# Interface mutations in a minibinder against a cyclophilin-like protein

The target was a cyclophilin TM1367-like domain-containing protein from Desulfarculaceae, possibly a single domain of it. The site comprised several strands and their surrounding loops, faced by two helices of a 69-residue minibinder.

Target sequence: MPTPVRLVIEGLELLGHLDESPAGRALAVRLPLAWSAQRWGREYYGPLDQPVGEPAGEGRQEMAVGELAYHPESGLLCLFFGPTPMSRGDEPRAAFPVLPVGKLEGDWEALAALGPQAEGRLEAR

Starting binder: SKVLRLLQIAEDFLPLARTVVEKAGERIARAAREGASEEELERKAERVFEAVADASGQFGENMLRRLRQ

This is the structural model for those sequences.
């Protein structure tokens, strides 16, 4: 079963789920997780406050708007909500292959209006 | 300006790459303290070095492509 989640970030709330991939499950069993994110185009990325491990999976760079992903080598959580400097067109594109772990919905323009750094918290709902 | 916007975007690539290397290094150091074999540590480091090289190359090509459009 996918894990219903919310991300609260600088007063915004984004709702969605973690999937049943090994990485999605590794995150789900450790919720709630604090997240210290930095901006890169229409991506926020950064470390979590607790270790999640190096779950198995095939990484990819092309992502979808609202998609959460995890970089196992560094332990970074990534949220994509539009083009990044790596994008070739309109697609969200990660700088490094990352493991998709779930998807959120929300007000992406409000998220885009936040600053170069943001503090968030991923929670089960 | 297009040029200034691209340069601002490019400035943000370095912190991303630095964060990846720093956090991966911390995890490799922890694996070493927990008894990981030298071969395992080398594989982990190789993945990080390869990822950074690939990302840097892709990024540079992408910035040049955007500049020339």
């Amino acid at each position: 079963m996918p894990t219903p989640v919310r991300l609260v970030i600088e007063g915004l709330e984004l709702l969605g789920h973690l999937d049943e991939s090994p990485a999605g499950r590794a995150l789900a069993v450790r919720l709630p997780l604090a997240w210290s994110a930095q901006r890169w185009g229409r991506e926020y990325y950064g470390p979590l406050d607790q270790p999640v491990g190096e779950p198995a999976g095939e990484g990819r760079q092309e992502m979808a708007v609202g998609e959460l992903a995890y970089h196992p080598e560094s332990g970074l959580l990534c949220l994509f909500f539009g083009p990044t400097p790596m994008s070739r067109g309109d697609e969200p594109r990660a700088a490094f292959p990352v493991l998709p772990v779930g998807k959120l919905e929300g007000d992406w323009e409000a998220l885009a209006a936040l600053g170069p750094q943001a503090e968030g918290r991923l929670e089960a709902r | 300006s297009k040029v200034l916007r691209l340069l601002q975007i490019a400035e943000d690539f370095l912190p991303l790459a630095r964060t990846v290397v720093e956090k991966a290094g911390e995890r490799i150091a922890r694996a070493a303290r927990e008894g990981a074999s030298e071969e395992e540590l080398e594989r982990k480091a190789e993945r990080v070095f390869e990822a950074v090289a690939d990302a840097s190359g892709q990024f540079g090509e992408n910035m040049l492509r955007r500049l020339r459009q």

Target W40, Y45 and F96 formed an aromatic patch, flanked by the E54 and P72–S74 loops and by the P85–R88 loop. All structures and changes in binding were calculated from predicted interfaces, and none was measured. Each variant was made from the incumbent, the best design up to that point, and compared with it.

## The aromatic patch and its edge

V20I + A51I enlarged two binder residues, one on each helix, that rested on target F96. The calculation had no clear preference, and the starting design remained the incumbent. Both isoleucines retained F96, while I20 also reached target H71 and L76 and I51 reached E73. Losses elsewhere, including the packing of binder A55 against F96, may have offset these additions.

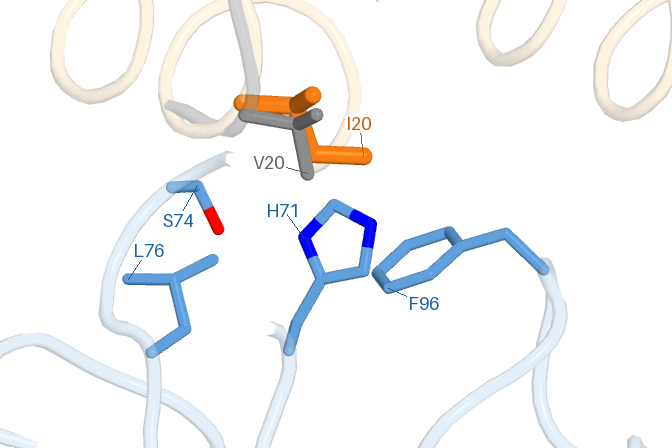
V20I beside target H71, S74, L76 and F96, with the old side chain gray, the new one orange and target residues blue. The close-ups each come from a single predicted structure, whose polar contacts are dashed; the text follows the consensus of the predictions, so the two can differ.

L16I altered a helix 1 leucine that lay against target W40, Y45, A95 and F96 and made a backbone hydrogen bond to Y45. The calculation disfavored it. Isoleucine kept the hydrogen bond but lost F96. Branching next to the backbone probably suited this aromatic surface, and the helix, less well.

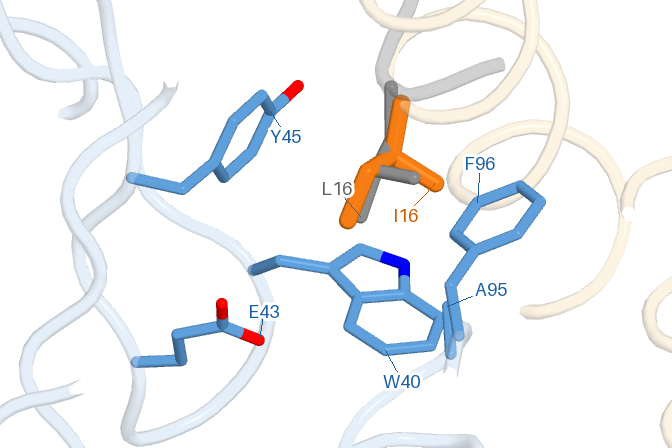
L16I among target W40, E43, Y45, A95 and F96.

L16M put methionine in the same aromatic surroundings. It was neither favored nor disfavored, and leucine was retained. Methionine reproduced the leucine's contacts, suggesting that a flexible hydrophobic chain of similar size could fill the same space.

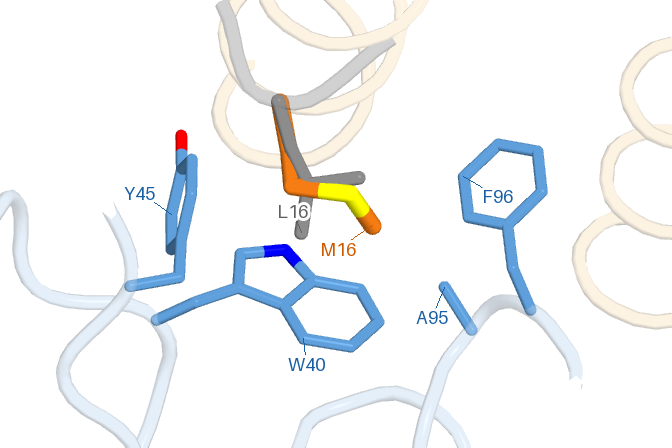
L16M with target W40, Y45, A95 and F96.

V48F + V52E changed two helix 2 valines, the first grazing target E73 and the second contacting F96. This variant was strongly disfavored, and no reliable bound arrangement was predicted. Burying a carboxylate beside F96 or crowding the interface with phenylalanine could have been responsible, but the mutations were not tried separately.

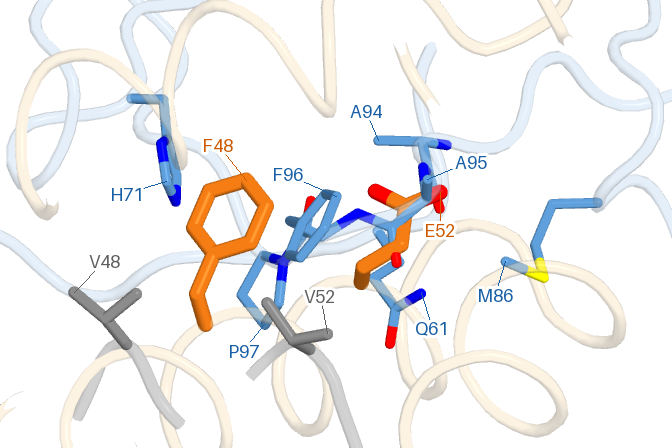
V48F + V52E laid onto the incumbent's pose, near target H71, M86, F96 and P97.

A24V enlarged a helix 1 alanine that only brushed target E73 and S74. The calculation was indifferent, so the incumbent stood. Valine packed against both residues, and binder D12 gained a backbone hydrogen bond to target W40. Binder F59 lost its contact with that tryptophan, possibly cancelling any benefit.

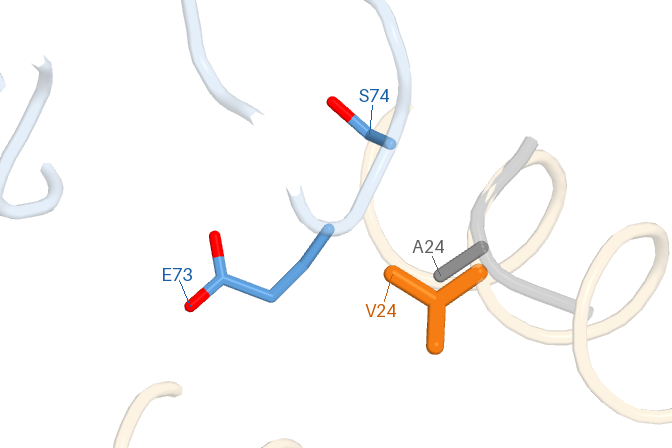
A24V next to target E73 and S74.

## The P85–R88 loop, the periphery and the core

I9D + Q58E introduced an acidic residue on each helix. Binder I9 had touched target P85, while Q58 had hydrogen-bonded to target Q61 and leaned on M86. The pair was favored by the calculation and became the incumbent. D9 still touched P85, and E58 kept the glutamine's partners while adding salt bridges to target R88 and R93, although binder R65 and R66 lost some loop contacts. Charge pairing by a side chain of nearly unchanged shape was a plausible explanation, but neither mutation's contribution was isolated.

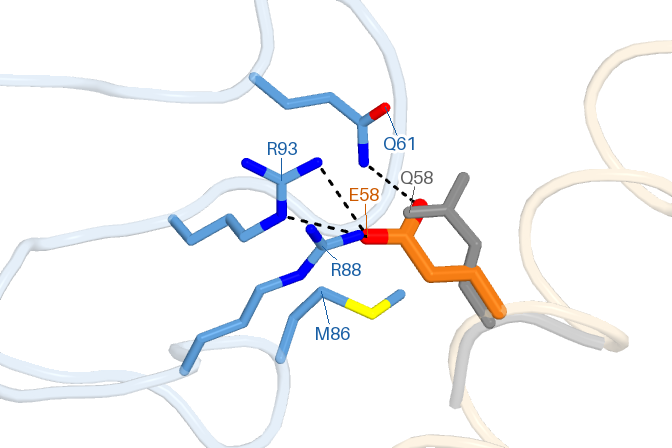
Q58E with target Q61, M86, R88 and R93.

V3I, made on this new background, changed a residue near the binder's N terminus that had no consistent contact with the target. It was rated about level with the incumbent and was not kept. Isoleucine also stayed clear of the target, which probably explained the lack of effect.

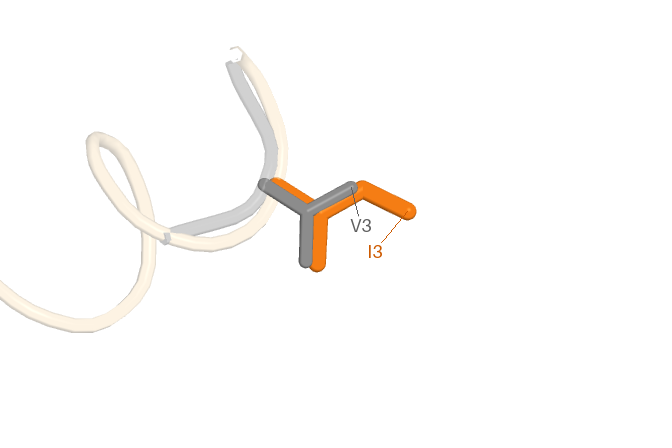
V3I, with no target residue near enough to be drawn.

A55I + F59Y altered helix 2, where A55 met target F96 and F59 lay against target W40, P85 and M86. The calculation heavily disfavored the combination. I55 spread onto target A95 and P97, and Y59 kept the phenylalanine's partners. However, binder F13 lost W40, binder A51 lost F96, and binder E58 lost its hydrogen bond to Q61. The added bulk at either position may have displaced these neighbours.

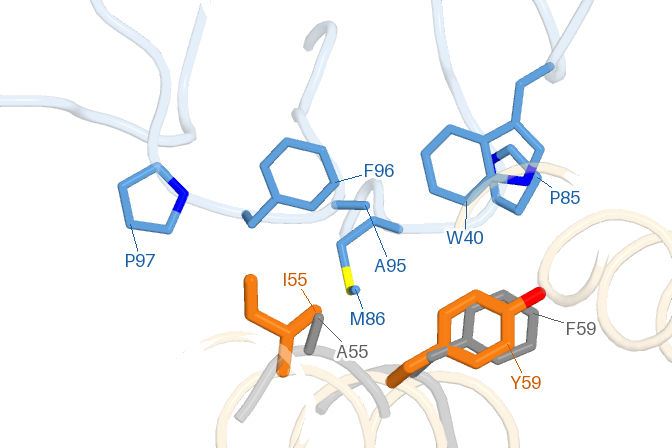
A55I + F59Y among target W40, P85, M86, A95, F96 and P97.

L16S placed a small polar residue where the incumbent's leucine contacted target W40, Y45 and A95. It was disfavored by a wide margin, and the binder could not be placed with confidence. Together with the methionine result, this suggested that the aromatic patch needed a substantial hydrophobic side chain here.

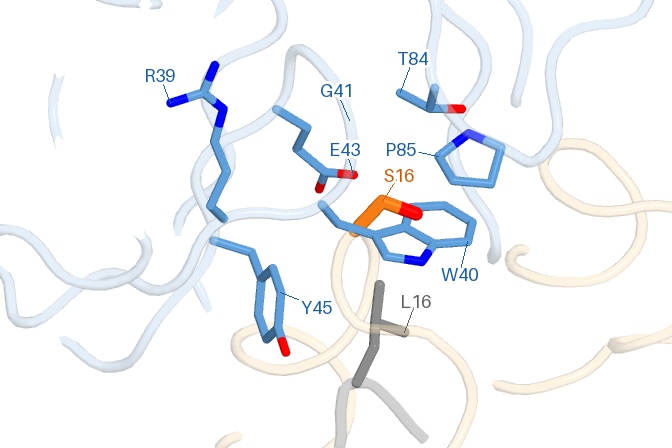
L16S superimposed on the incumbent's pose, near target W40, E43, Y45 and P85.

## The helix 1 face

A24L + R27S enlarged one binder side chain and shortened another. A24 had skimmed target E73 and S74, whereas R27 had hydrogen-bonded to the backbone of target G53 and P72 and rested on S74 and G75. The calculation strongly disfavored this variant. L24 scarcely reached E73, and S27 exchanged the arginine's contacts for a hydrogen bond to target E54. Serine was probably too short to bridge the loops, though a cost from leucine could not be excluded.

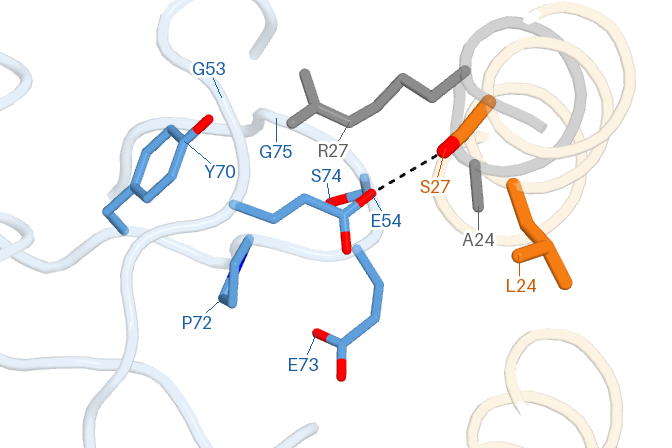
A24L + R27S near target G53, E54, P72, E73, S74 and G75.

F13Y added a hydroxyl to the binder ring lying against target W40. The calculation treated it as neutral, and phenylalanine stayed. Tyrosine preserved the contact, so the shared ring apparently provided the packing and the hydroxyl added little.

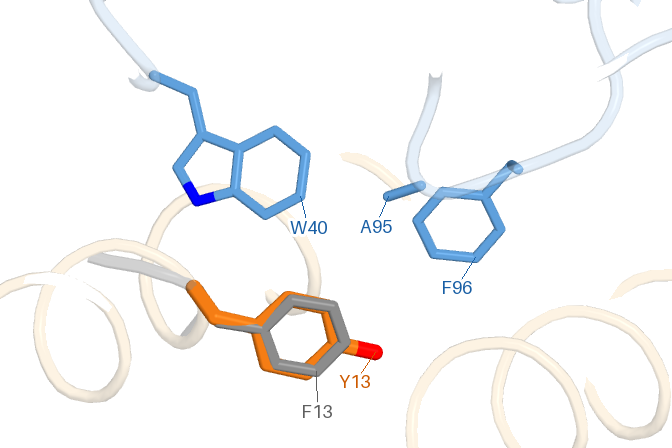
F13Y beside target W40, A95 and F96.

R30Y replaced a binder arginine that made no steady contact across the interface. Neither residue was clearly favored, leaving the incumbent unchanged. Tyrosine found no lasting partner either, consistent with a position outside the binding surface.

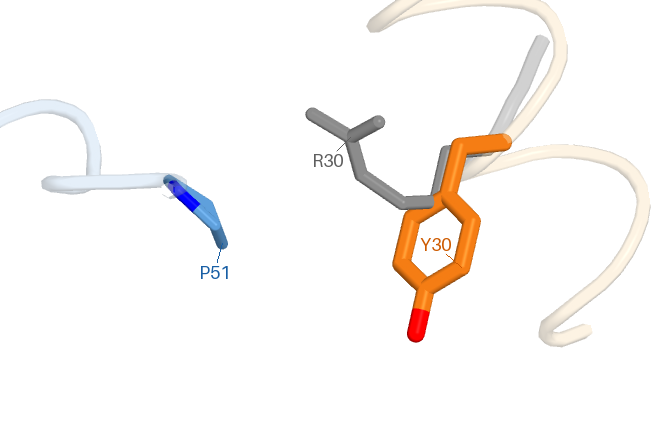
R30Y with target P51.

L16F + E58H changed both the binder leucine on target W40, Y45 and A95 and the glutamate engaging target Q61, M86, R88 and R93. The variant was disfavored by the calculation. F16 additionally reached target E43 and F96, but H58 only grazed Q61 and M86, without the hydrogen bond or salt bridges. Those losses were a likely cause, although the larger ring might also have fitted poorly despite its wider reach.

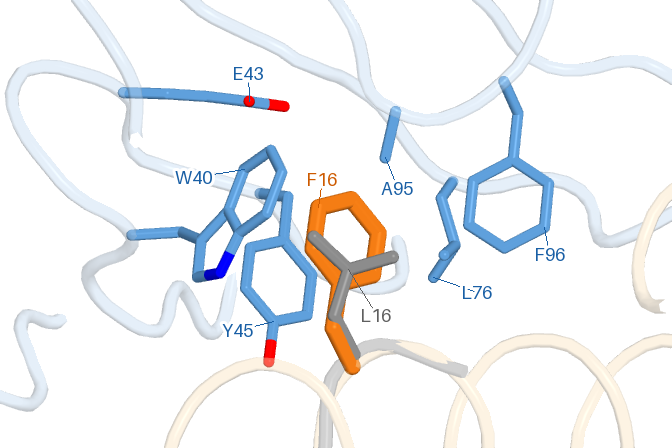
L16F among target W40, E43, Y45, L76, A95 and F96.

T19V + R27Y replaced the binder threonine resting on target Y45 and L76 and the arginine bonded to the backbone of target G53 and P72. It was heavily disfavored, and the prediction gave no dependable binding geometry. Both variants lacking R27 thus fared badly, which pointed to a need for its long, hydrogen-donating side chain, but each carried a second mutation.

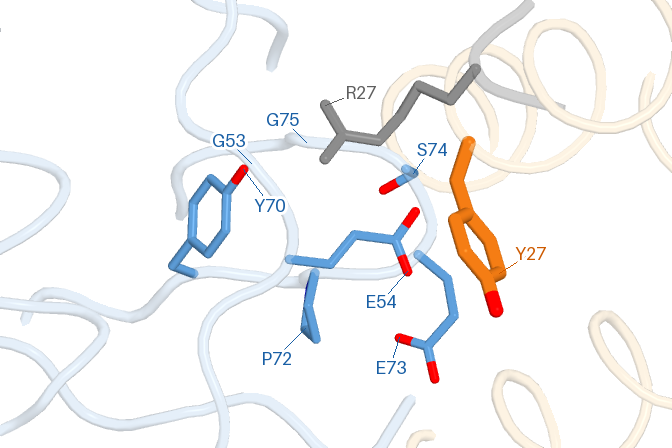
R27Y overlaid on the incumbent's pose, near target G53, E54, Y70 and P72–G75.

## The helix 2 face

A51Q lengthened a binder alanine whose only partner was target F96. The calculation favored it, and it was carried forward in the incumbent. Glutamine kept F96, packed against target P97 and hydrogen-bonded to target H71 and E73. Its methylene groups and amide appeared to suit this boundary between nonpolar and polar surface. Isoleucine, tried here earlier alongside V20I, could not have made those side-chain hydrogen bonds.

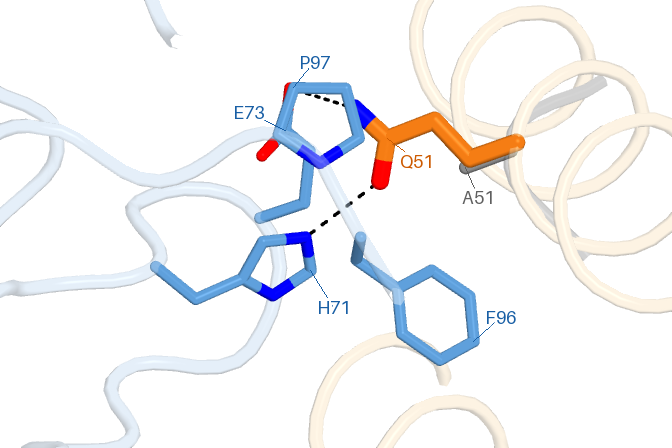
A51Q with target H71, E73, F96 and P97.

N62I replaced a binder asparagine that hydrogen-bonded to the backbone of target P85, M86 and S87. The calculation showed no appreciable preference, and asparagine was retained. Isoleucine gave up those bonds and packed against M86, while binder R66 gained a hydrogen bond to the backbone of S87. The new contacts may have compensated for the old.

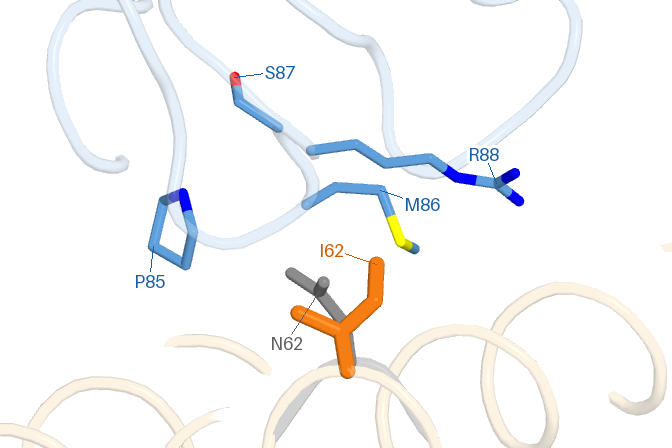
N62I along target P85, M86, S87 and R88.

## The whole interface

The best design overall carried I9D + A51Q + Q58E. The calculation strongly favored it over the starting binder, and its interface was predicted with confidence. In this model, binder E58 retained its salt bridge to target R93 but not the one to R88.

Final binder: SKVLRLLQDAEDFLPLARTVVEKAGERIARAAREGASEEELERKAERVFEQVADASGEFGENMLRRLRQ

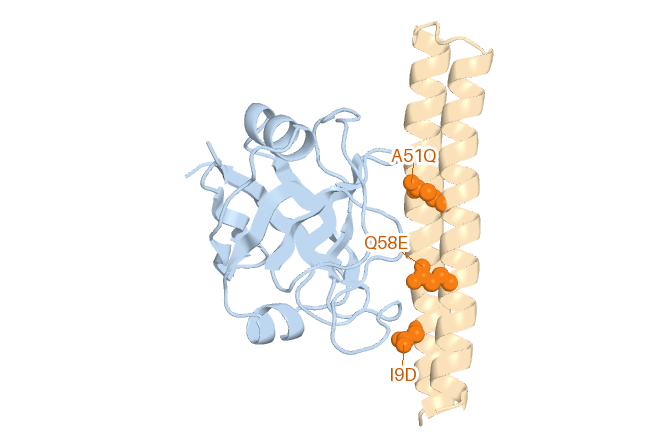
The final complex, with the target pale blue, the binder pale orange and side chains differing from the start shown as orange spheres.

The predictions favored a closely fitted hydrophobic centre on the binder: leucine or methionine at position 16 against target W40 and Y45, an aromatic ring at 13, and retention of V52, A55 and F59. Around it, they favored polar side chains matched to nearby target groups. The clearest case was glutamine at 51, reaching target H71 and E73. Paired mutations also supported glutamate at 58 near the target's arginines, introduced together with aspartate at 9, and arginine at 27 against the backbone of target G53 and P72.

The predictions argued against serine or isoleucine at binder position 16, and against combinations that removed R27 or E58, put bulk at 48 with charge at 52, or enlarged 55 and 59. Extra hydrophobic contact at 20, 24 or 62 brought no computed gain in binding in the variants tried, nor did mutations away from the interface at 3 and 30.